The target was a kinesin light chain from Rotaria, possibly a single domain of it: MKNYSKALENFEEALAIRQKTLRETHPNRAITYSDIGDVHRLMGNYERALSFHRKALDIQENVQCNPLGCATTYTNLGETYRQMKDYSSALTYFQKGLEIREKKLPKNHPDLAVIYHNMEKLYLSTRQYSMAMKNIQQALEIAQKKLPSNHPHLLDYRKTFEEIQKNL

The starting design was a 71-residue minibinder: MTAEELAEELERLLREGFPSLEFRIFLFDDGSVLVLFGDGSDHNYSFDELARTVAEMRRAARERRERDRNQ

In silico complex, binder last:
């Protein structure tokens, strides 16, 4: 609990410094907005989380023209909506992120596995276990080929696969 | 080990094994741990899941060191 408040204070201070020393559209401001958005989501401040992620997205879409950055921000928006239990918005944003990454990245890129795992969490949240299993299997297929055996994502995907099996 | 000790060990294993991996660890009052990664991932661990994850990572890191030594 205290660590959230301290993390937020540190990121807000970093933002204030960057606002004094960087132009409004600088890439580091987009990163800082995204970090603040993530901390607000963790605290349950979902409307603030959405607001900060939209600020990051505006920089990424309209100034940097950074599709892969947009894909990460879409993922963060999707996860925020999932935690709000707005599952239709969550799915829309995950699909936007997946579309960009599929277009820009090789088929077996680990960042695709990240979105498949997020979609698995969405389908699990809505008790669609067959769709959840399909998505985690796709994430595992990529991660087993591309990540070392001790990579935290691969370990988590294996754990999640086992948990879904228990519900089938 | 306590949840605090396991969280500290997880942090050490991540920083040593994956130095370019951006992450934050949050330990909650119920002993659960959330790790937020810079690639948009997050992992939530109960105490038992954390203990198993740390054990698996320690074993894999040890095996990697032994392999590197033998080459």
């Amino acid at each position: 609990m205290k660590n959230y408040s301290k993390a937020l204070e540190n990121f807000e201070e970093a933002l204030a410094i960057r606002q004094k020393t960087l132009r409004e559209t600088h890439p580091n401001r987009a990163i800082t907005y995204s970090d603040i958005g993530d901390v607000h989501r963790l605290m349950g401040n979902y409307e603030r989380a959405l607001s900060f992620h939209r600020k990051a997205l505006d920089i990424q879409e309209n100034v940097q023209c950074n599709p892969l950055g947009c894909a990460t921000t879409y993922t963060n928006l999707g996860e925020t909506y999932r935690q709000m239990k707005d599952y239709s918005s969550a799915l829309t944003y995950f699909q936007k992120g997946l579309e960009i990454r599929e277009k820009k990245l090789p088929k077996n890129h680990p960042d695709l596995a990240v979105i498949y795992h997020n979609m698995e969490k969405l389908y699990l949240s809505t008790r669609q276990y067959s769709m959840a299993m399909k998505n985690i299997q796709q994430a595992l297929e990529i991660a087993q080929k591309k990540l070392p055996s001790n990579h935290p994502h691969l370990l988590d995907y294996r754990k999640t696969f086992e948990e879904i099996q228990k519900n089938l | 080990m306590t949840a605090e000790e396991l969280a500290e060990e997880l942090e050490r294993l991540l920083r040593e094994g994956f130095p370019s991996l951006e992450f934050r660890i949050f330990l909650f009052d119920d002993g659960s741990v959330l790790v937020l990664f810079g690639d948009g991932s997050d992992h939530n661990y109960s105490f038992d899941e954390l203990a198993r994850t740390v054990a698996e990572m320690r074993r894999a890191a040890r095996e990697r060191r032994e392999r590197d030594r033998n080459q």

The site spanned both ends of the target sequence. Toward the N-terminus, helical target residues Y4, A7, F11, D38 and L42 met the binder's first two strands. Toward the C-terminus, the target's loop and helix from P148 to K159 met side chains from the binder's helices, loops, and second and third strands. Every structure and effect on binding described here was computed, and none was measured. Each trial was made from, and compared with, the best design so far, called the reference.

## Trial 1: F26D

Binder F26, on the first strand, rested against target A7. Replacing it with aspartate was predicted to weaken binding, and the starting design remained the reference. The variant could not be placed reliably on the target. A short, charged side chain was probably a poor substitute for a ring covering a nonpolar surface.

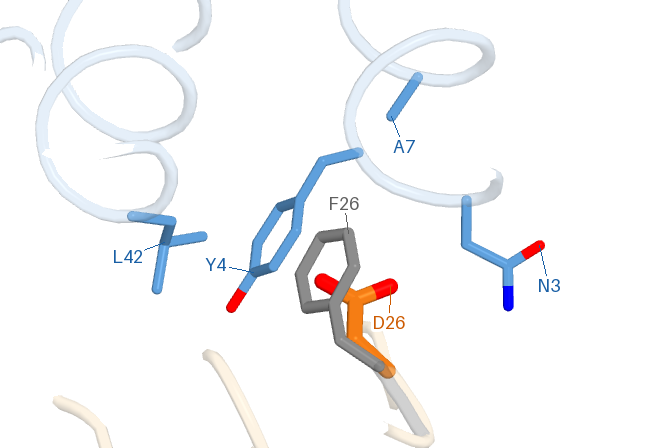
F26D laid onto the earlier design's pose, with the old side chain gray, the new one orange, and target N3, Y4, A7 and L42 blue. These views use one predicted model apiece and draw its polar contacts as dashes; the text counts only contacts that most of the models share.

## Trial 2: G40L

Leucine replaced binder G40, a third-strand residue that only grazed target N76. The calculation disfavored the mutation, which was dropped, and gave no dependable bound arrangement. Glycine fits tight spaces and adopts backbone angles that are difficult for other residues, and either property may have mattered here.

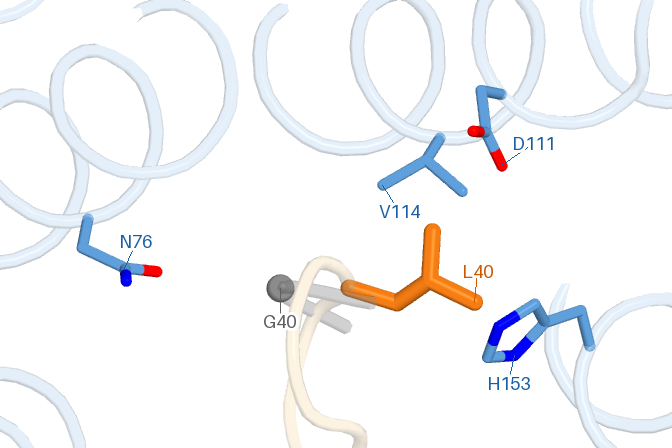
G40L beside target N76, D111, V114 and H153.

## Trial 3: R24Y/F26Y

Two first-strand residues became tyrosine: binder R24, which lay against target F11 and formed a salt bridge with D35, and binder F26, which touched target A7. Together the mutations were predicted to weaken binding, and neither was kept. The binder's placement became uncertain. Losing the charge pair or burying a hydroxyl could have been costly, but the two effects could not be separated.

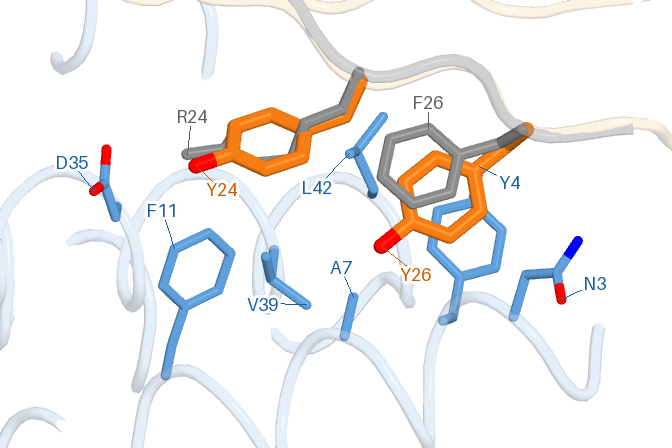
R24Y/F26Y laid onto the earlier design's pose, near target Y4, A7, F11 and D35.

## Trial 4: H43I/A60D

Binder H43, on the third strand, touched target P152 and D156 and hydrogen-bonded to H153 and D156. Binder A60, on the second helix, touched target N150. Changing them to isoleucine and aspartate, respectively, was favored by the calculation, and the double mutant became the reference.

I43 gave up the hydrogen bonds but fitted against target P152, H153 and D156, while D60 still met N150. Nonpolar packing may have suited position 43 better than polar bonds that compete with water, although neither mutation was tested alone.

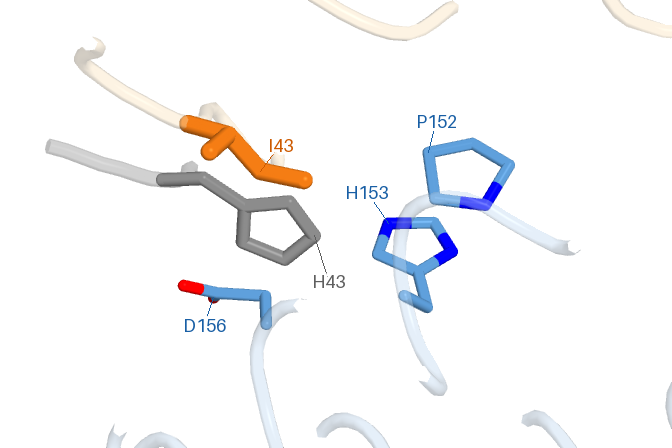
H43I with target P152, H153 and D156.

## Trial 5: I43E

Glutamate took the place of binder I43, which sat against target P152, H153 and D156. Binding was predicted to weaken greatly, so isoleucine stayed. No trustworthy complex emerged. The carboxylate would likely have been poorly hydrated in this spot and repelled by target D156.

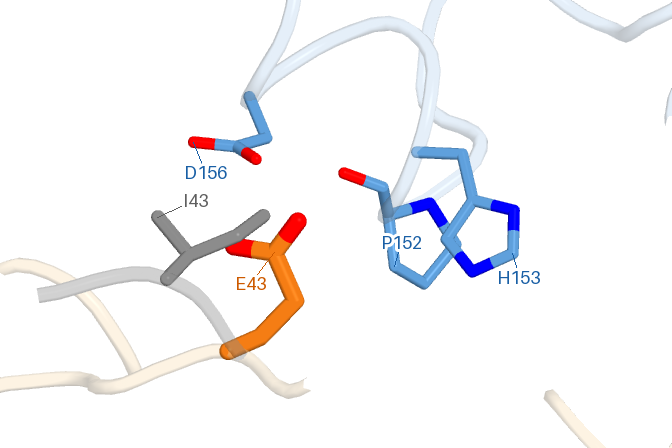
I43E with target P152, H153 and D156.

## Trial 6: R64E

This mutation reversed the charge of binder R64, a second-helix residue at the fringe of target N150. Predicted binding was essentially unchanged, and the reference stood. E64 was just as marginal a contact, which suggested that charge mattered little there. Elsewhere, binder R24 came near the similarly charged target R18.

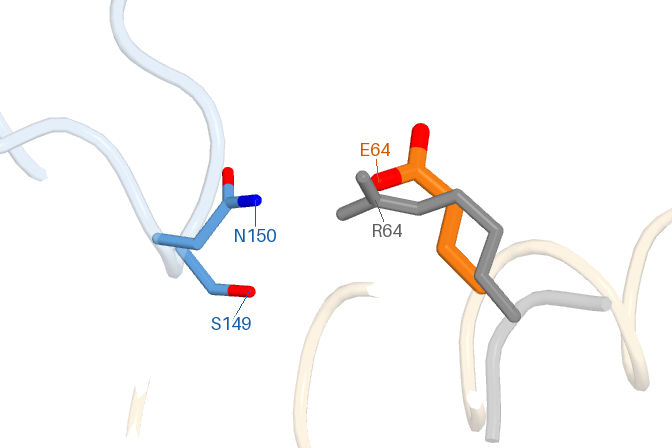
R64E near target S149 and N150.

## Trial 7: L27Q

Binder L27, on the first strand, brushed target S5 and was changed to glutamine. The calculation showed no real preference, and leucine was retained. Q27 made no persistent contact with the target. Side chains alternate between the faces of a strand, so position 27 probably pointed away from the surface engaged by its neighbors.

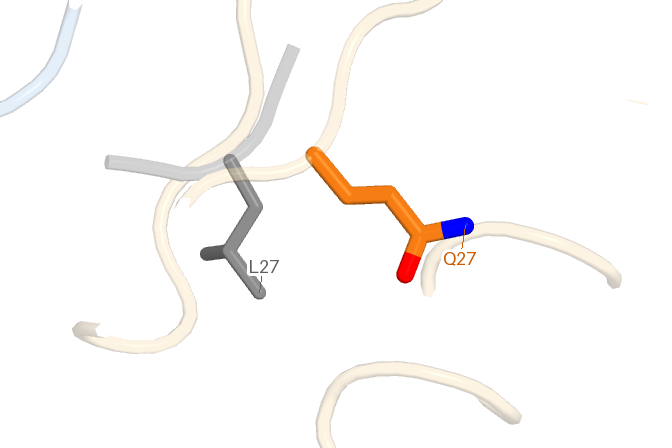
L27Q, with no target residue close enough to be drawn.

## Trial 8: I43R

Arginine was substituted for binder I43 at its contact with target P152, H153 and D156. The mutation was disfavored by the calculation and set aside. The bound position was unresolved, leaving no evidence of a salt bridge to D156. Since both charges fared worse than isoleucine, this position appeared to prefer a compact, nonpolar side chain.

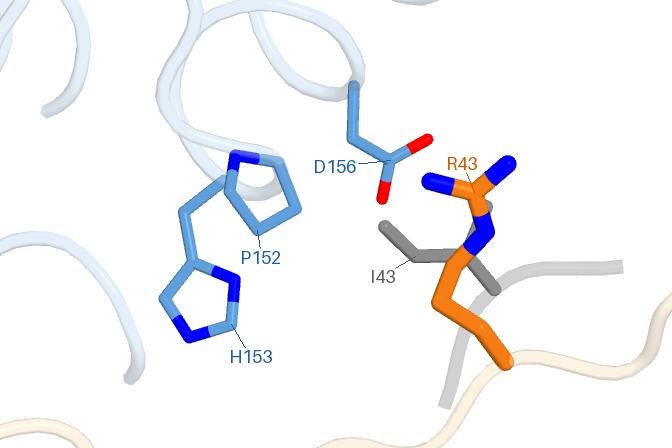
I43R with target P152, H153 and D156.

## Trial 9: F18E

From a binder loop, F18 lay across target P148, N150, H151 and P152. Its mutation to glutamate was predicted to weaken binding severely and was not carried forward. The variant lacked a reliable placement. Aromatic rings pack well against proline and histidine, and a flexible, charged side chain presumably could not replace that broad contact.

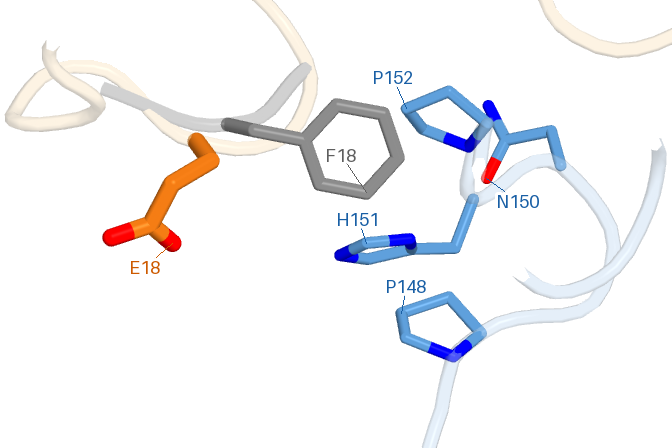
F18E laid onto the earlier design's pose, with target P148, N150, H151 and P152.

## Trial 10: M57E

In the reference, binder M57 on the second helix made only light contact with target N150 and L155. The calculation disfavored glutamate here, leaving the reference as it was. E57 hydrogen-bonded to N150, but packing was lost between binder D60 and target N150, and between binder L36 and target L42. The new bond may not have repaid those losses and the cost of partly dehydrating a charge.

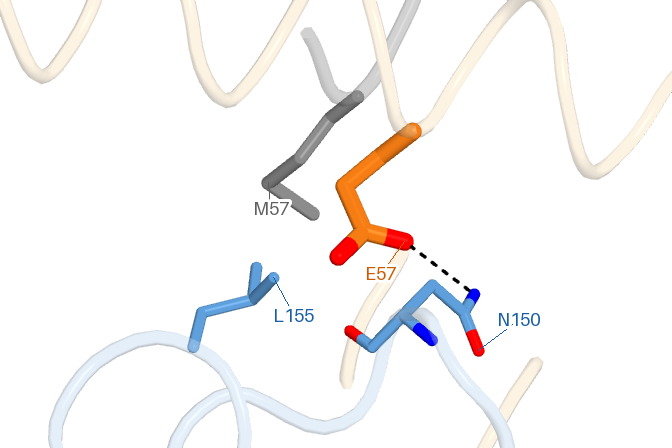
M57E near target N150 and L155.

## Trial 11: L34V

Binder L34, on the second strand, leaned on target L42 and was shortened to valine. This was predicted to strengthen binding, and V34 joined the reference. It touched the same target leucine, so the contacts did not explain the gain. One possibility was that valine, whose β-branched shape suits strands, steadied the binder's sheet.

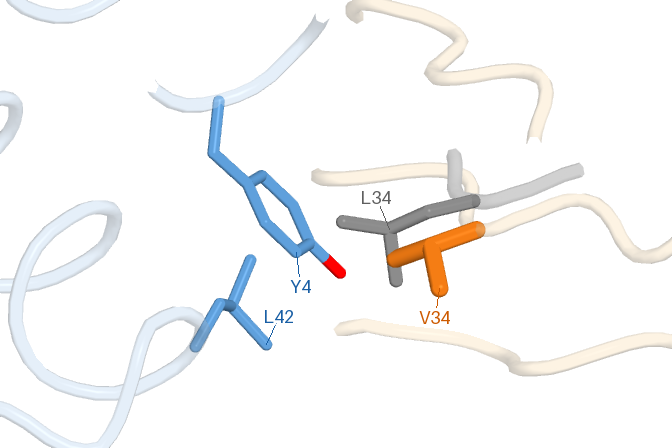
L34V with target Y4 and L42.

## Trial 12: M57V

Valine replaced binder M57, which still skimmed target N150 and L155. The mutation was neutral in the calculation, so methionine remained. V57 kept only a faint contact with L155. Apparently methionine contributed little that a smaller nonpolar residue could not match.

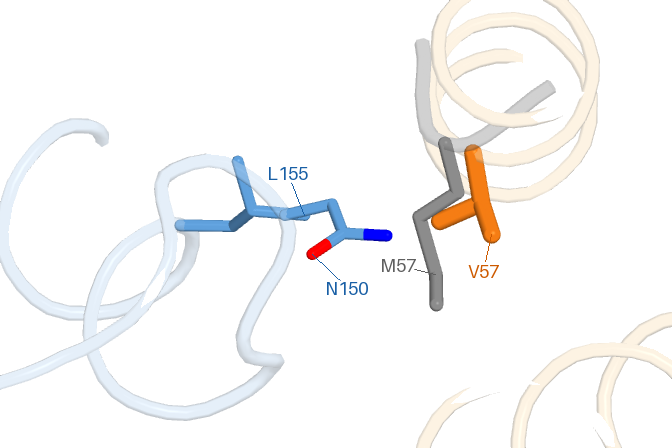
M57V near target N150 and L155.

## Trial 13: M57Y

Binder M57, with its glancing contacts to target N150 and L155, was next changed to tyrosine. The calculation favored this variant, making it the reference.

Y57 settled against target N150 and hydrogen-bonded to its backbone. Binder L21 also reached target P152, while binder D60 lost its packing against N150. Tyrosine probably helped by combining a broad ring with an uncharged hydrogen-bonding group, a pairing that methionine, valine and glutamate lacked.

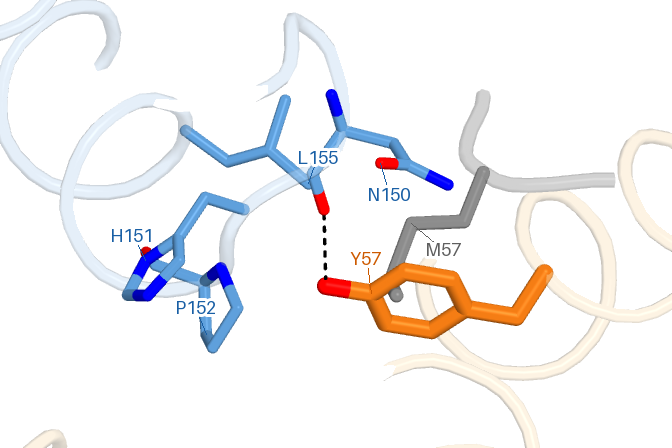
M57Y with target N150, H151, P152 and L155.

## Trial 14: F28K

Binder F28, on the first strand, lay against target K2 and Y4. Lysine at this position was predicted to strengthen binding greatly and was carried forward.

K28 itself scarcely reached Y4. Elsewhere, binder F26 gained target N3 and lost F11, binder D39 formed a backbone hydrogen bond with target N76, and binder D42 met target L42. Removing the bulky ring may have let the sheet settle differently, since lysine's own contacts could not account for so large an effect.

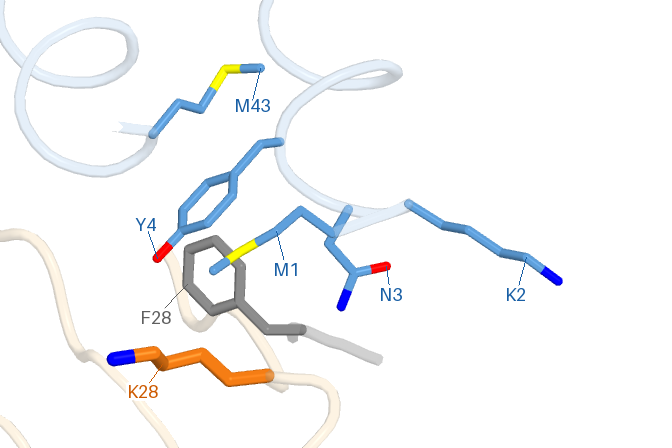
F28K near target M1, K2, N3, Y4 and M43.

## Trial 15: N44W

Tryptophan replaced binder N44, a third-strand residue just within reach of target K159. Predicted binding hardly moved, and the mutation was not adopted. Despite its size, W44 only grazed the same lysine, suggesting that there was no nearby surface for the ring to cover.

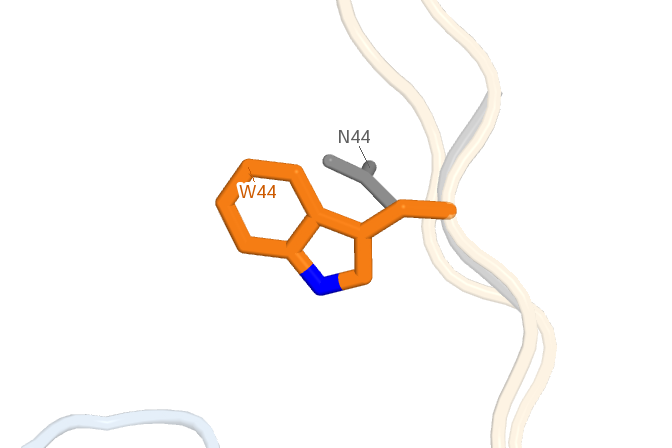
N44W, with no target residue near enough to be drawn.

## Trial 16: S41G

Binder S41, on the third strand, hydrogen-bonded to target H153 and was reduced to glycine. The calculation rated the two designs about equal, so serine stayed.

G41 lost that bond and lightly touched target V114. Binder R24 gained a salt bridge to target D35, binder F26 traded target N3 for V39, and the backbone bond of binder D39 moved from target N76 to R101. Binder F18 also lost target P148. These gains and losses may have roughly canceled.

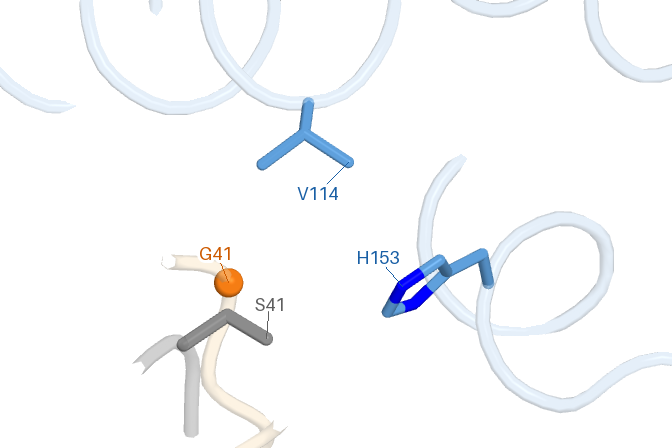
S41G with target V114 and H153.

## Trial 17: F26M/F37N

Binder F26, by then touching target N3, Y4, A7 and L42, became methionine. Binder F37, which rested on target P152 and H153 from the second strand, became asparagine. The pair was predicted to weaken binding and was discarded.

M26 touched target Y4, A7 and F11, and N37 hydrogen-bonded to target H153. Binder R24 and D39 gained salt bridges to target D35 and R101, respectively, although D39 also neared the acidic target D111. Hydrogen bonds from binder D39, G40 and S41 to target N76, R41 and H153, respectively, disappeared. The new polar contacts seemingly did not offset the lost bonds and aromatic packing, but neither mutation could be singled out.

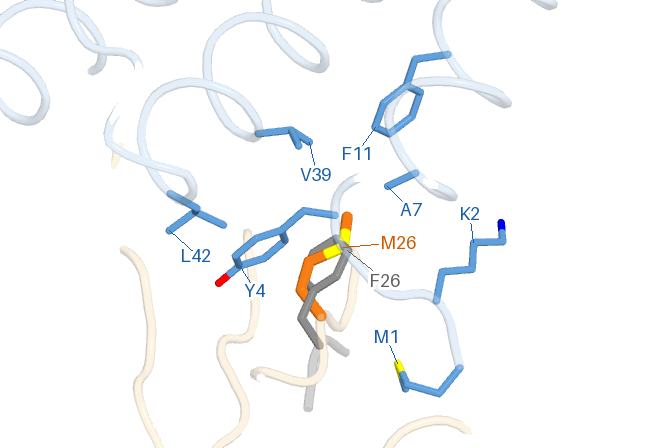
F26M with target Y4, A7, F11, V39 and L42.

## The final design and the target's preferences

The best design came from trial 14. It carried F28K/L34V/H43I/M57Y/A60D and was predicted to bind far more strongly than the start, through a confidently modelled interface.

Its sequence was: MTAEELAEELERLLREGFPSLEFRIFLKDDGSVVVLFGDGSDINYSFDELARTVAEYRRDARERRERDRNQ

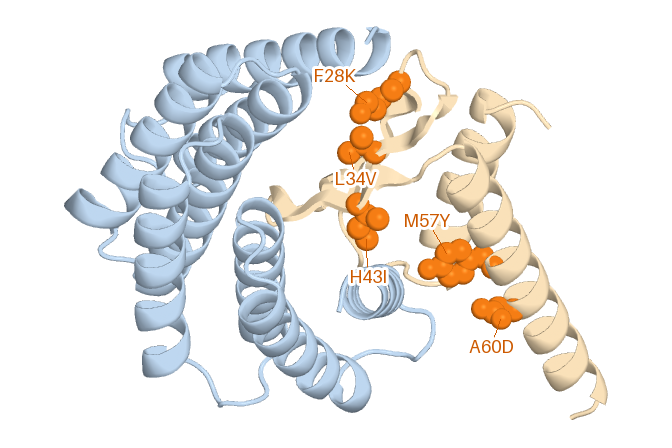
The whole final complex, with the target pale blue, the binder pale orange, and side chains that differ from the start as orange spheres.

The predictions favored a nonpolar cluster around target P152, formed by binder L14, F18, L21, F37 and I43. The clearest evidence supported an aromatic ring at 18 and a compact hydrophobic residue at 43. Nearby, tyrosine at 57 supplied both packing and a hydrogen bond to the backbone of target N150, a residue that binder D60 also bonded in the final model.

On the target's N-terminal helices, the favored design placed binder F26 against target Y4 and A7, with binder V34 and L36 against target L42. Lysine was strongly preferred to phenylalanine at binder position 28. Polar contacts completed the interface, including backbone hydrogen bonds at binder D39 and G40, and salt bridges from binder D42 and E49 to target R41 and K159, respectively, although those two bridges were never tested directly.

The calculation disfavored acidic residues at binder positions 18, 26 and 57, either charge at 43, leucine in place of G40, and both double mutations involving F26. The changes tried at 27, 41, 44 and 64 made little difference. Overall, the predictions favored well-fitted nonpolar and aromatic contacts, and a new hydrogen bond or salt bridge did not by itself ensure a better design.